The target was a CULT domain-containing protein: MADVLDKTTRETLDPKLKDLIEPSDRPRKGYLYCATCEHVIGHVADRIEVMGAHEHAMTNPYGVTHRFACYAEAPGVDVHGGPNAADTWFPGFSWRLAYCEGCGRHMGWVFERATDSFCGLIVSQIRTE

The starting binder was a nanobody (VHH), numbered here sequentially along its chain: QVQLQESGGGLVQAGGSLRLSCAASGITISGNSIAWYRQTPGKQRERIAIILSSGKIFYVDSVKGRFTISRDDAKNTMYLQMNSLIPEDTAVYYCNLLKEESLGEREFWGRGTQVTVSS

Predicted complex (target, then binder):
Amino acid sequence: MADVLDKTTRETLDPKLKDLIEPSDRPRKGYLYCATCEHVIGHVADRIEVMGAHEHAMTNPYGVTHRFACYAEAPGVDVHGGPNAADTWFPGFSWRLAYCEGCGRHMGWVFERATDSFCGLIVSQIRTE
Amino acid sequence: QVQLQESGGGLVQAGGSLRLSCAASGITISGNSIAWYRQTPGKQRERIAIILSSGKIFYVDSVKGRFTISRDDAKNTMYLQMNSLIPEDTAVYYCNLLKEESLGEREFWGRGTQVTVSS
Repeated sequence: MADVLDKTTRETLDPKLKDLIEPSDRPRKGYLYCATCEHVIGHVADRIEVMGAHEHAMTNPYGVTHRFACYAEAPGVDVHGGPNAADTWFPGFSWRLAYCEGCGRHMGWVFERATDSFCGLIVSQIRTE
Repeated sequence: QVQLQESGGGLVQAGGSLRLSCAASGITISGNSIAWYRQTPGKQRERIAIILSSGKIFYVDSVKGRFTISRDDAKNTMYLQMNSLIPEDTAVYYCNLLKEESLGEREFWGRGTQVTVSS
């Protein structure tokens, strides 16, 4: 499993700062917002495919199915505690629950391994526009 | 058996204060996220305050500066101090415990306590 991530378009820049550096034709309207508090979560330019898809529907061990989209980063979320490999949906990655920095809502997960990481954002918890 | 039980609700005059308590049994609040919600008839419950397991605290704008969420892990109890109450704060208030479990959160709810603020 060589390349489960596509990160060719991502850097560590704050999504808001990308508009100041990127060409003028980059969409300013590509921001992702917390559906509850409208905190800026990330940007569509960071969208990636993982395991062949950018969106997944995955069921946790308790029977709850989450539909989420994958991003190279989501600067508007925060994580707690240490990474956990148990029951991971993505072989080789540990996960941590990710929460909105503006209101503390569960937004998805940060999946990480020694060489890289990505974020899964629950589609019902984010808004574009 | 997990049980969350609210107390401290009632009738209060506008400008007054109330302190809600929520005692947990069958589960510890230490290490978990705790929250308060409120609901008026015909509307969905609104989360008004939360302490995340990290210790970070969030309030909705309508209560910020007036309400204070807190916890006493030794008593296994969470609190909501409500100051400068206005009639719009009239609602049923629910305590909520969020236990982080594999790839998700598990929620536990209290039965609710009525708060009525008279003008």

All structures and effects on binding were computed predictions, not measurements.

## Trial 1: Glu105 to Leu

Glu105, in the binder's CDR3 loop, hydrogen-bonded to target Tyr99 and rested against His106. In a word, the prediction for Glu105 to Leu was better.

Leucine gave up the hydrogen bond, kept target His106 and added contact with target Leu97. This patch probably rewarded nonpolar packing more than a charged hydrogen-bond partner. The variant became the template, the best design so far, on which further mutations were made.

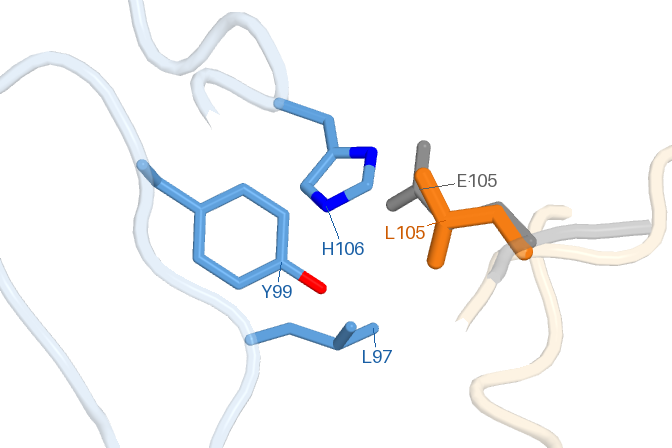
Glu105 to Leu, with the old side chain in gray, the new one in orange, and target Leu97, Tyr99 and His106 in blue. Only one of the repeated predictions is pictured each time, with dashes for its possible hydrogen bonds; a bond that most other predictions lack is treated as absent in the text.

## Trial 2: Ser102 to Arg

Ser102 in CDR3 lay against target Pro61 and Asp87, hydrogen-bonding to the latter. As far as predicted binding went, Ser102 to Arg was neutral, and the template kept serine.

Arginine formed a salt bridge with target Asp87 and touched Pro61 and Tyr62. The cost of desolvating and ordering a long, charged side chain may have offset the new ion pair.

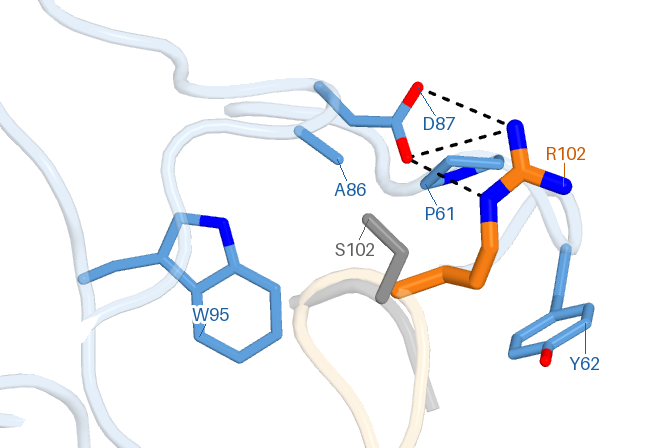
Ser102 to Arg, with target Pro61, Tyr62 and Asp87.

## Trial 3: Gly104 to Thr

The binder's Gly104, in CDR3, only grazed target Asn60, Leu97 and Trp109. The sequence containing Gly104 to Thr was predicted to bind more tightly and became the template, with Leu105 retained.

Threonine itself just brushed target Asn60, Val64, His66 and Leu97, but its neighbors shifted. The backbone hydrogen bond to target Asn60 passed from binder Leu103 to Ser102, and the Leu103 backbone bonded to target Trp109. Ser102 also traded packing against target Asp87 for Tyr62. Threonine, less flexible than glycine, may have settled the loop into a better-fitting shape.

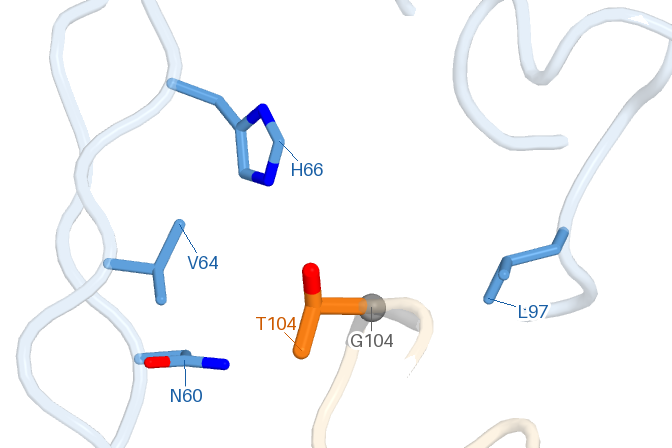
Gly104 to Thr, with target Asn60, Val64, His66 and Leu97.

## Trial 4: Leu105 to Pro

Leu105 in CDR3 sat against target Leu97 and His106. With proline there, modelled engagement of the target waned sharply, and leucine stayed.

Proline touched the same residues, and binder Thr104 gained contacts with target Asn60 and His66. However, binder Ser102 lost its hydrogen bonds to target Asn60 and Asp87, and binder Leu103 lost target Phe111. Proline's constrained backbone probably distorted the loop.

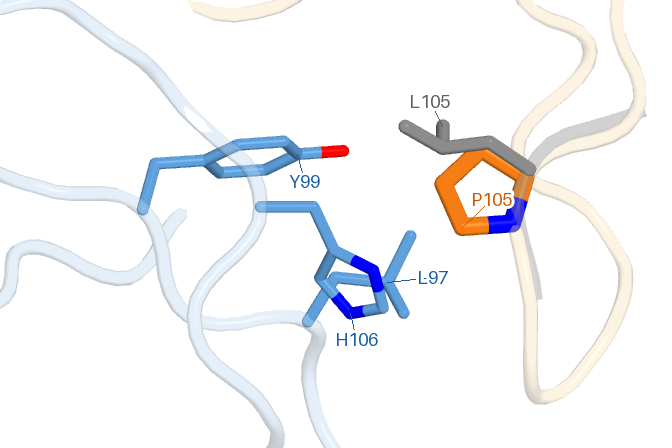
Leu105 to Pro, with target Leu97, Tyr99 and His106.

## Trial 5: Phe58 to Leu

Phe58 in CDR2 covered the target loop from Glu101 to Gly104. As a variant of the template, Phe58 to Leu was a far weaker predicted binder and was dropped.

Leucine reached only target Cys103. New contacts from binder Leu52 to target Gly104, and from binder Lys56 to the target Glu101 backbone, did not compensate. A flat ring seemed better suited to the exposed backbone of this glycine-rich loop.

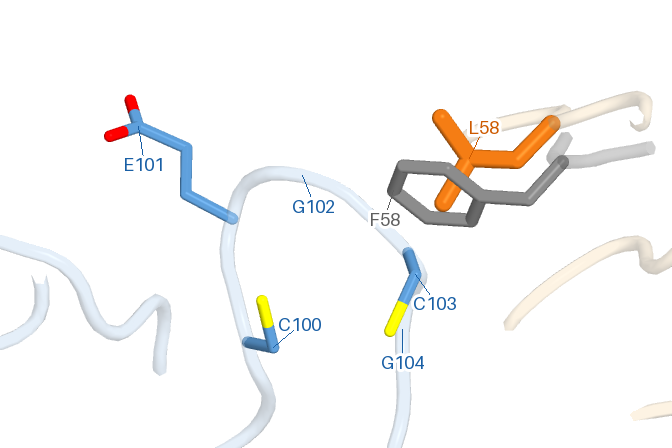
Phe58 to Leu, with the target loop from Cys100 to Gly104.

## Trial 6: Glu107 to His

Glu107 in CDR3 had no lasting contact with the target. The computed effect of Glu107 to His was, in a word, neutral, and the template was unchanged.

Histidine found no partner either, which probably explained why removing the negative charge mattered so little.

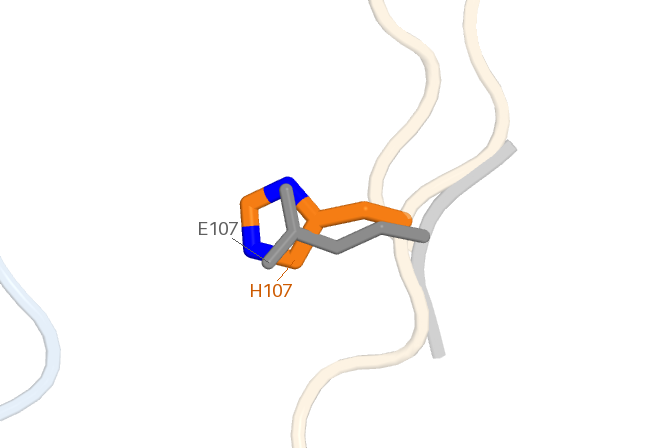
Glu107 to His, with no target residue near enough to be drawn.

## Trial 7: Glu100 to Phe

Glu100 in CDR3 leaned on target Leu97 and Tyr99 and hydrogen-bonded to that tyrosine. For predicted binding, Glu100 to Phe was highly detrimental, so glutamate remained.

Phenylalanine kept only target Leu97. Binder Leu103 and Arg106 lost target Phe111 and Tyr62, respectively, although binder Thr104 gained target His66. With Glu105 already gone, the remaining hydrogen bond to Tyr99 may have been important, or the bulky ring may have displaced the loop.

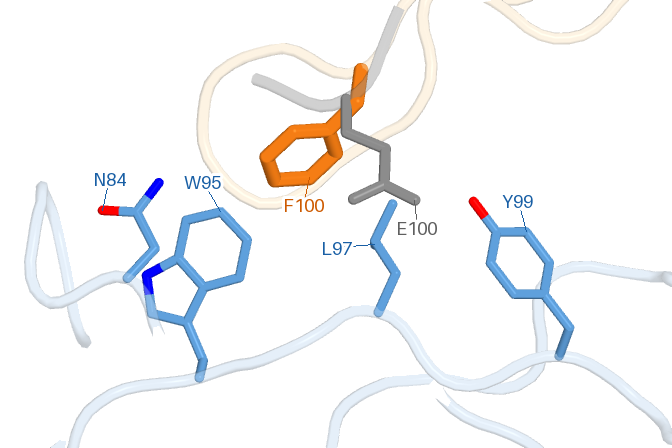
Glu100 to Phe, with target Trp95, Leu97 and Tyr99.

## Trial 8: Phe58 to Tyr

The ring of Phe58 in CDR2 spanned target Glu101 to Gly104. The sequence containing Phe58 to Tyr was predicted to bind about as tightly as the template and was not adopted.

Tyrosine preserved that packing and added a hydrogen bond to the target Glu101 backbone. Together with the leucine result, this suggested that the aromatic ring did the work and the hydroxyl added little.

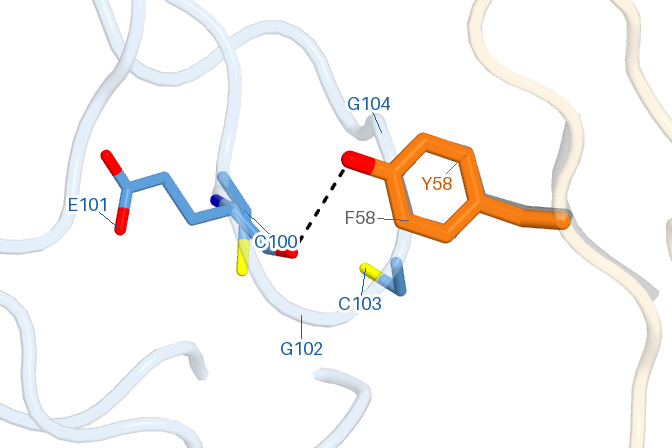
Phe58 to Tyr, with the target loop from Cys100 to Gly104.

## Trial 9: Lys56 to Arg

Lys56 in CDR2 formed a salt bridge with target Asp78. Modelled engagement by the Lys56 to Arg variant persisted essentially unchanged, and lysine stayed.

Arginine kept the salt bridge and also hydrogen-bonded to the target Glu101 backbone. Either positive side chain apparently served, and a bond to that backbone again brought no clear benefit.

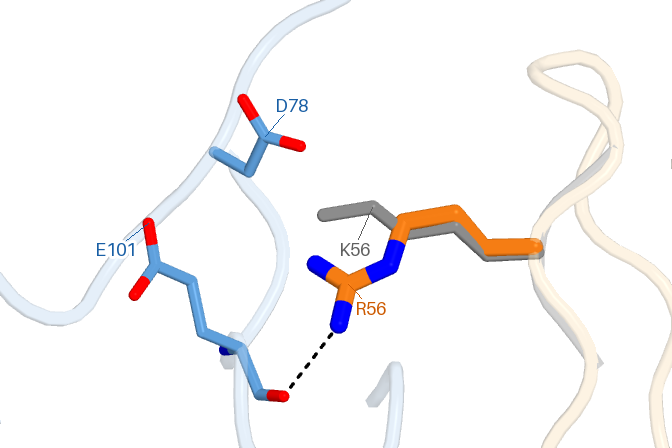
Lys56 to Arg, with target Asp78 and Glu101.

## Trial 10: Leu52 to Ile

Leu52 in CDR2 rested on target Tyr99. The predicted consequence of Leu52 to Ile for complex formation was a loss, and the mutation was discarded.

Isoleucine touched target Tyr99 and Gly104, while binder Glu100 stopped packing against Tyr99. Branching closer to the backbone may have fitted less comfortably, but the contacts offered no clear explanation.

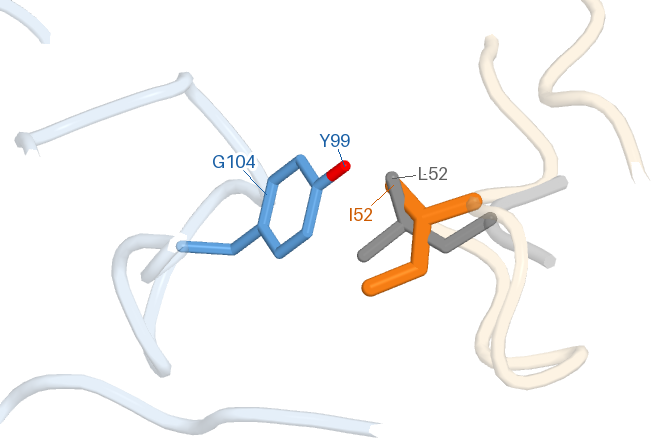
Leu52 to Ile, with target Tyr99 and Gly104.

## Trial 11: Arg106 to Lys

Arg106 in CDR3 lay against target Tyr62. The Arg106 to Lys variant was predicted to be about as effective a binder as the template, which kept arginine.

Lysine made no persistent contact, and binder Glu100 again lost its packing against target Tyr99. Neither contact therefore seemed essential on its own.

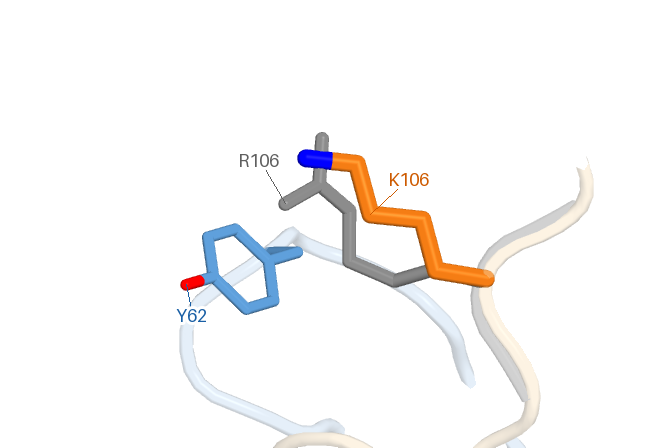
Arg106 to Lys, with target Tyr62.

## Trial 12: Ser53 to Arg

Ser53 in CDR2 made only glancing contact with target His80. Summed up in a word, the prediction for Ser53 to Arg was neutral, and serine remained.

Arginine lay more fully against His80, but the added contact was perhaps too peripheral to repay the cost of restraining a flexible side chain.

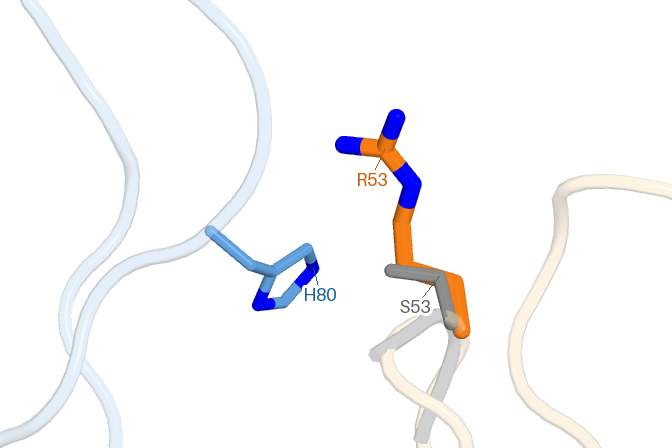
Ser53 to Arg, with target His80.

## Trial 13: Ile50 to Gly

Ile50 in CDR2 scarcely reached target Cys103. As far as computed binding went, Ile50 to Gly was severely detrimental and was not kept.

Glycine had no stable target contact. Binder Glu100 and Arg106 lost packing against target Tyr99 and Tyr62, respectively, while binder Leu52 gained target Gly104. The same losses had been tolerated in trial 11, so they did not explain the result. Isoleucine may instead have supported the nanobody's own binding surface.

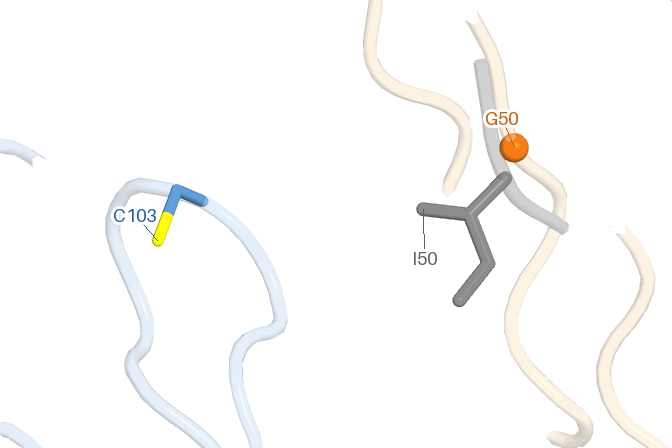
Ile50 to Gly, with target Cys103.

## Trial 14: Ser54 to Arg

Ser54 in CDR2 sat against target His80. The sequence containing Ser54 to Arg was expected to bind more loosely and was set aside.

Arginine kept His80 and formed a salt bridge with target Asp78, but binder Lys56 lost its own bridge to that residue. Binder Glu100 also lost packing against target Tyr99. The neighboring positive charges probably competed for the same aspartate.

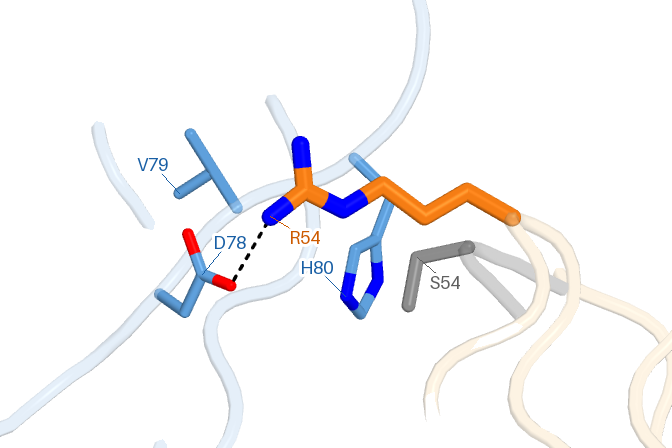
Ser54 to Arg, with target Asp78, Val79 and His80.

## Trial 15: Leu103 to Gln

Leu103 in CDR3 nestled among target Asp87, Thr88, Trp89, Trp95 and Phe111, with its backbone hydrogen-bonded to Trp109. As a variant of the template, Leu103 to Gln was a weaker predicted binder, so leucine stayed.

Glutamine kept the backbone bond, packed against target Asp87, Trp89, Trp95 and Trp109, and hydrogen-bonded to the Asp87 backbone, but lost Thr88 and Phe111. A polar amide was probably a poorer match for this largely aromatic pocket.

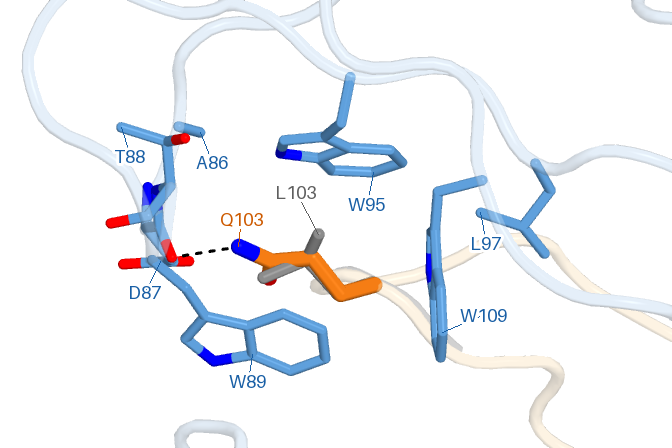
Leu103 to Gln, with target Asp87, Thr88, Trp89, Trp95 and Trp109.

## The final design and what the target favored

The best design carried Glu105 to Leu and Gly104 to Thr. It was predicted to bind far better than the start, and its interface was modelled with confidence.

Final sequence: QVQLQESGGGLVQAGGSLRLSCAASGITISGNSIAWYRQTPGKQRERIAIILSSGKIFYVDSVKGRFTISRDDAKNTMYLQMNSLIPEDTAVYYCNLLKEESLTLREFWGRGTQVTVSS

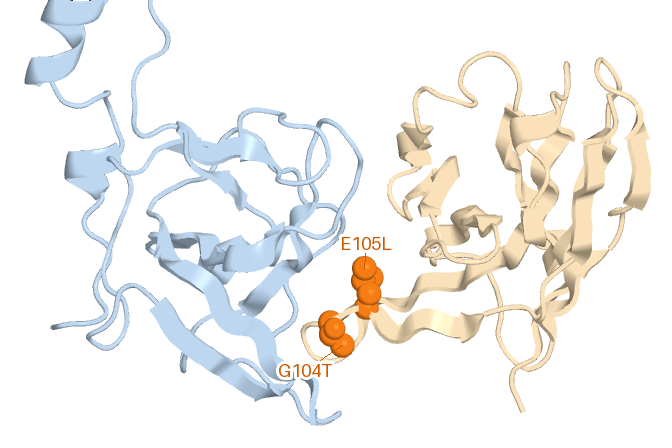
The final complex, with the target in pale blue, the binder in pale orange, and the mutated Thr104 and Leu105 side chains as orange spheres.

In the binder's CDR3, the predictions favored a hydrophobic side chain at 103 for the target's tryptophan-rich pocket, leucine at 105 against target Leu97 and His106, and threonine over glycine at 104. Around these, binder Glu100, Glu101 and Ser102 supplied hydrogen bonds to target Tyr99, Tyr62 and Asp87, respectively, although position 101 was never varied.

In CDR2, they favored an aromatic ring at 58 across the target's glycine-rich loop, isoleucine over glycine at 50 and leucine over isoleucine at 52. Either lysine or arginine at 56 paired with target Asp78. The mutations tried at binder positions 53, 102, 106 and 107 made little difference.

The predictions argued against proline at 105, a polar amide at 103, a bulky nonpolar ring at 100, smaller side chains at 50 or 58, and a competing positive charge at 54. Overall, they favored close nonpolar packing and a well-seated CDR3 backbone over additional side-chain hydrogen bonds or salt bridges.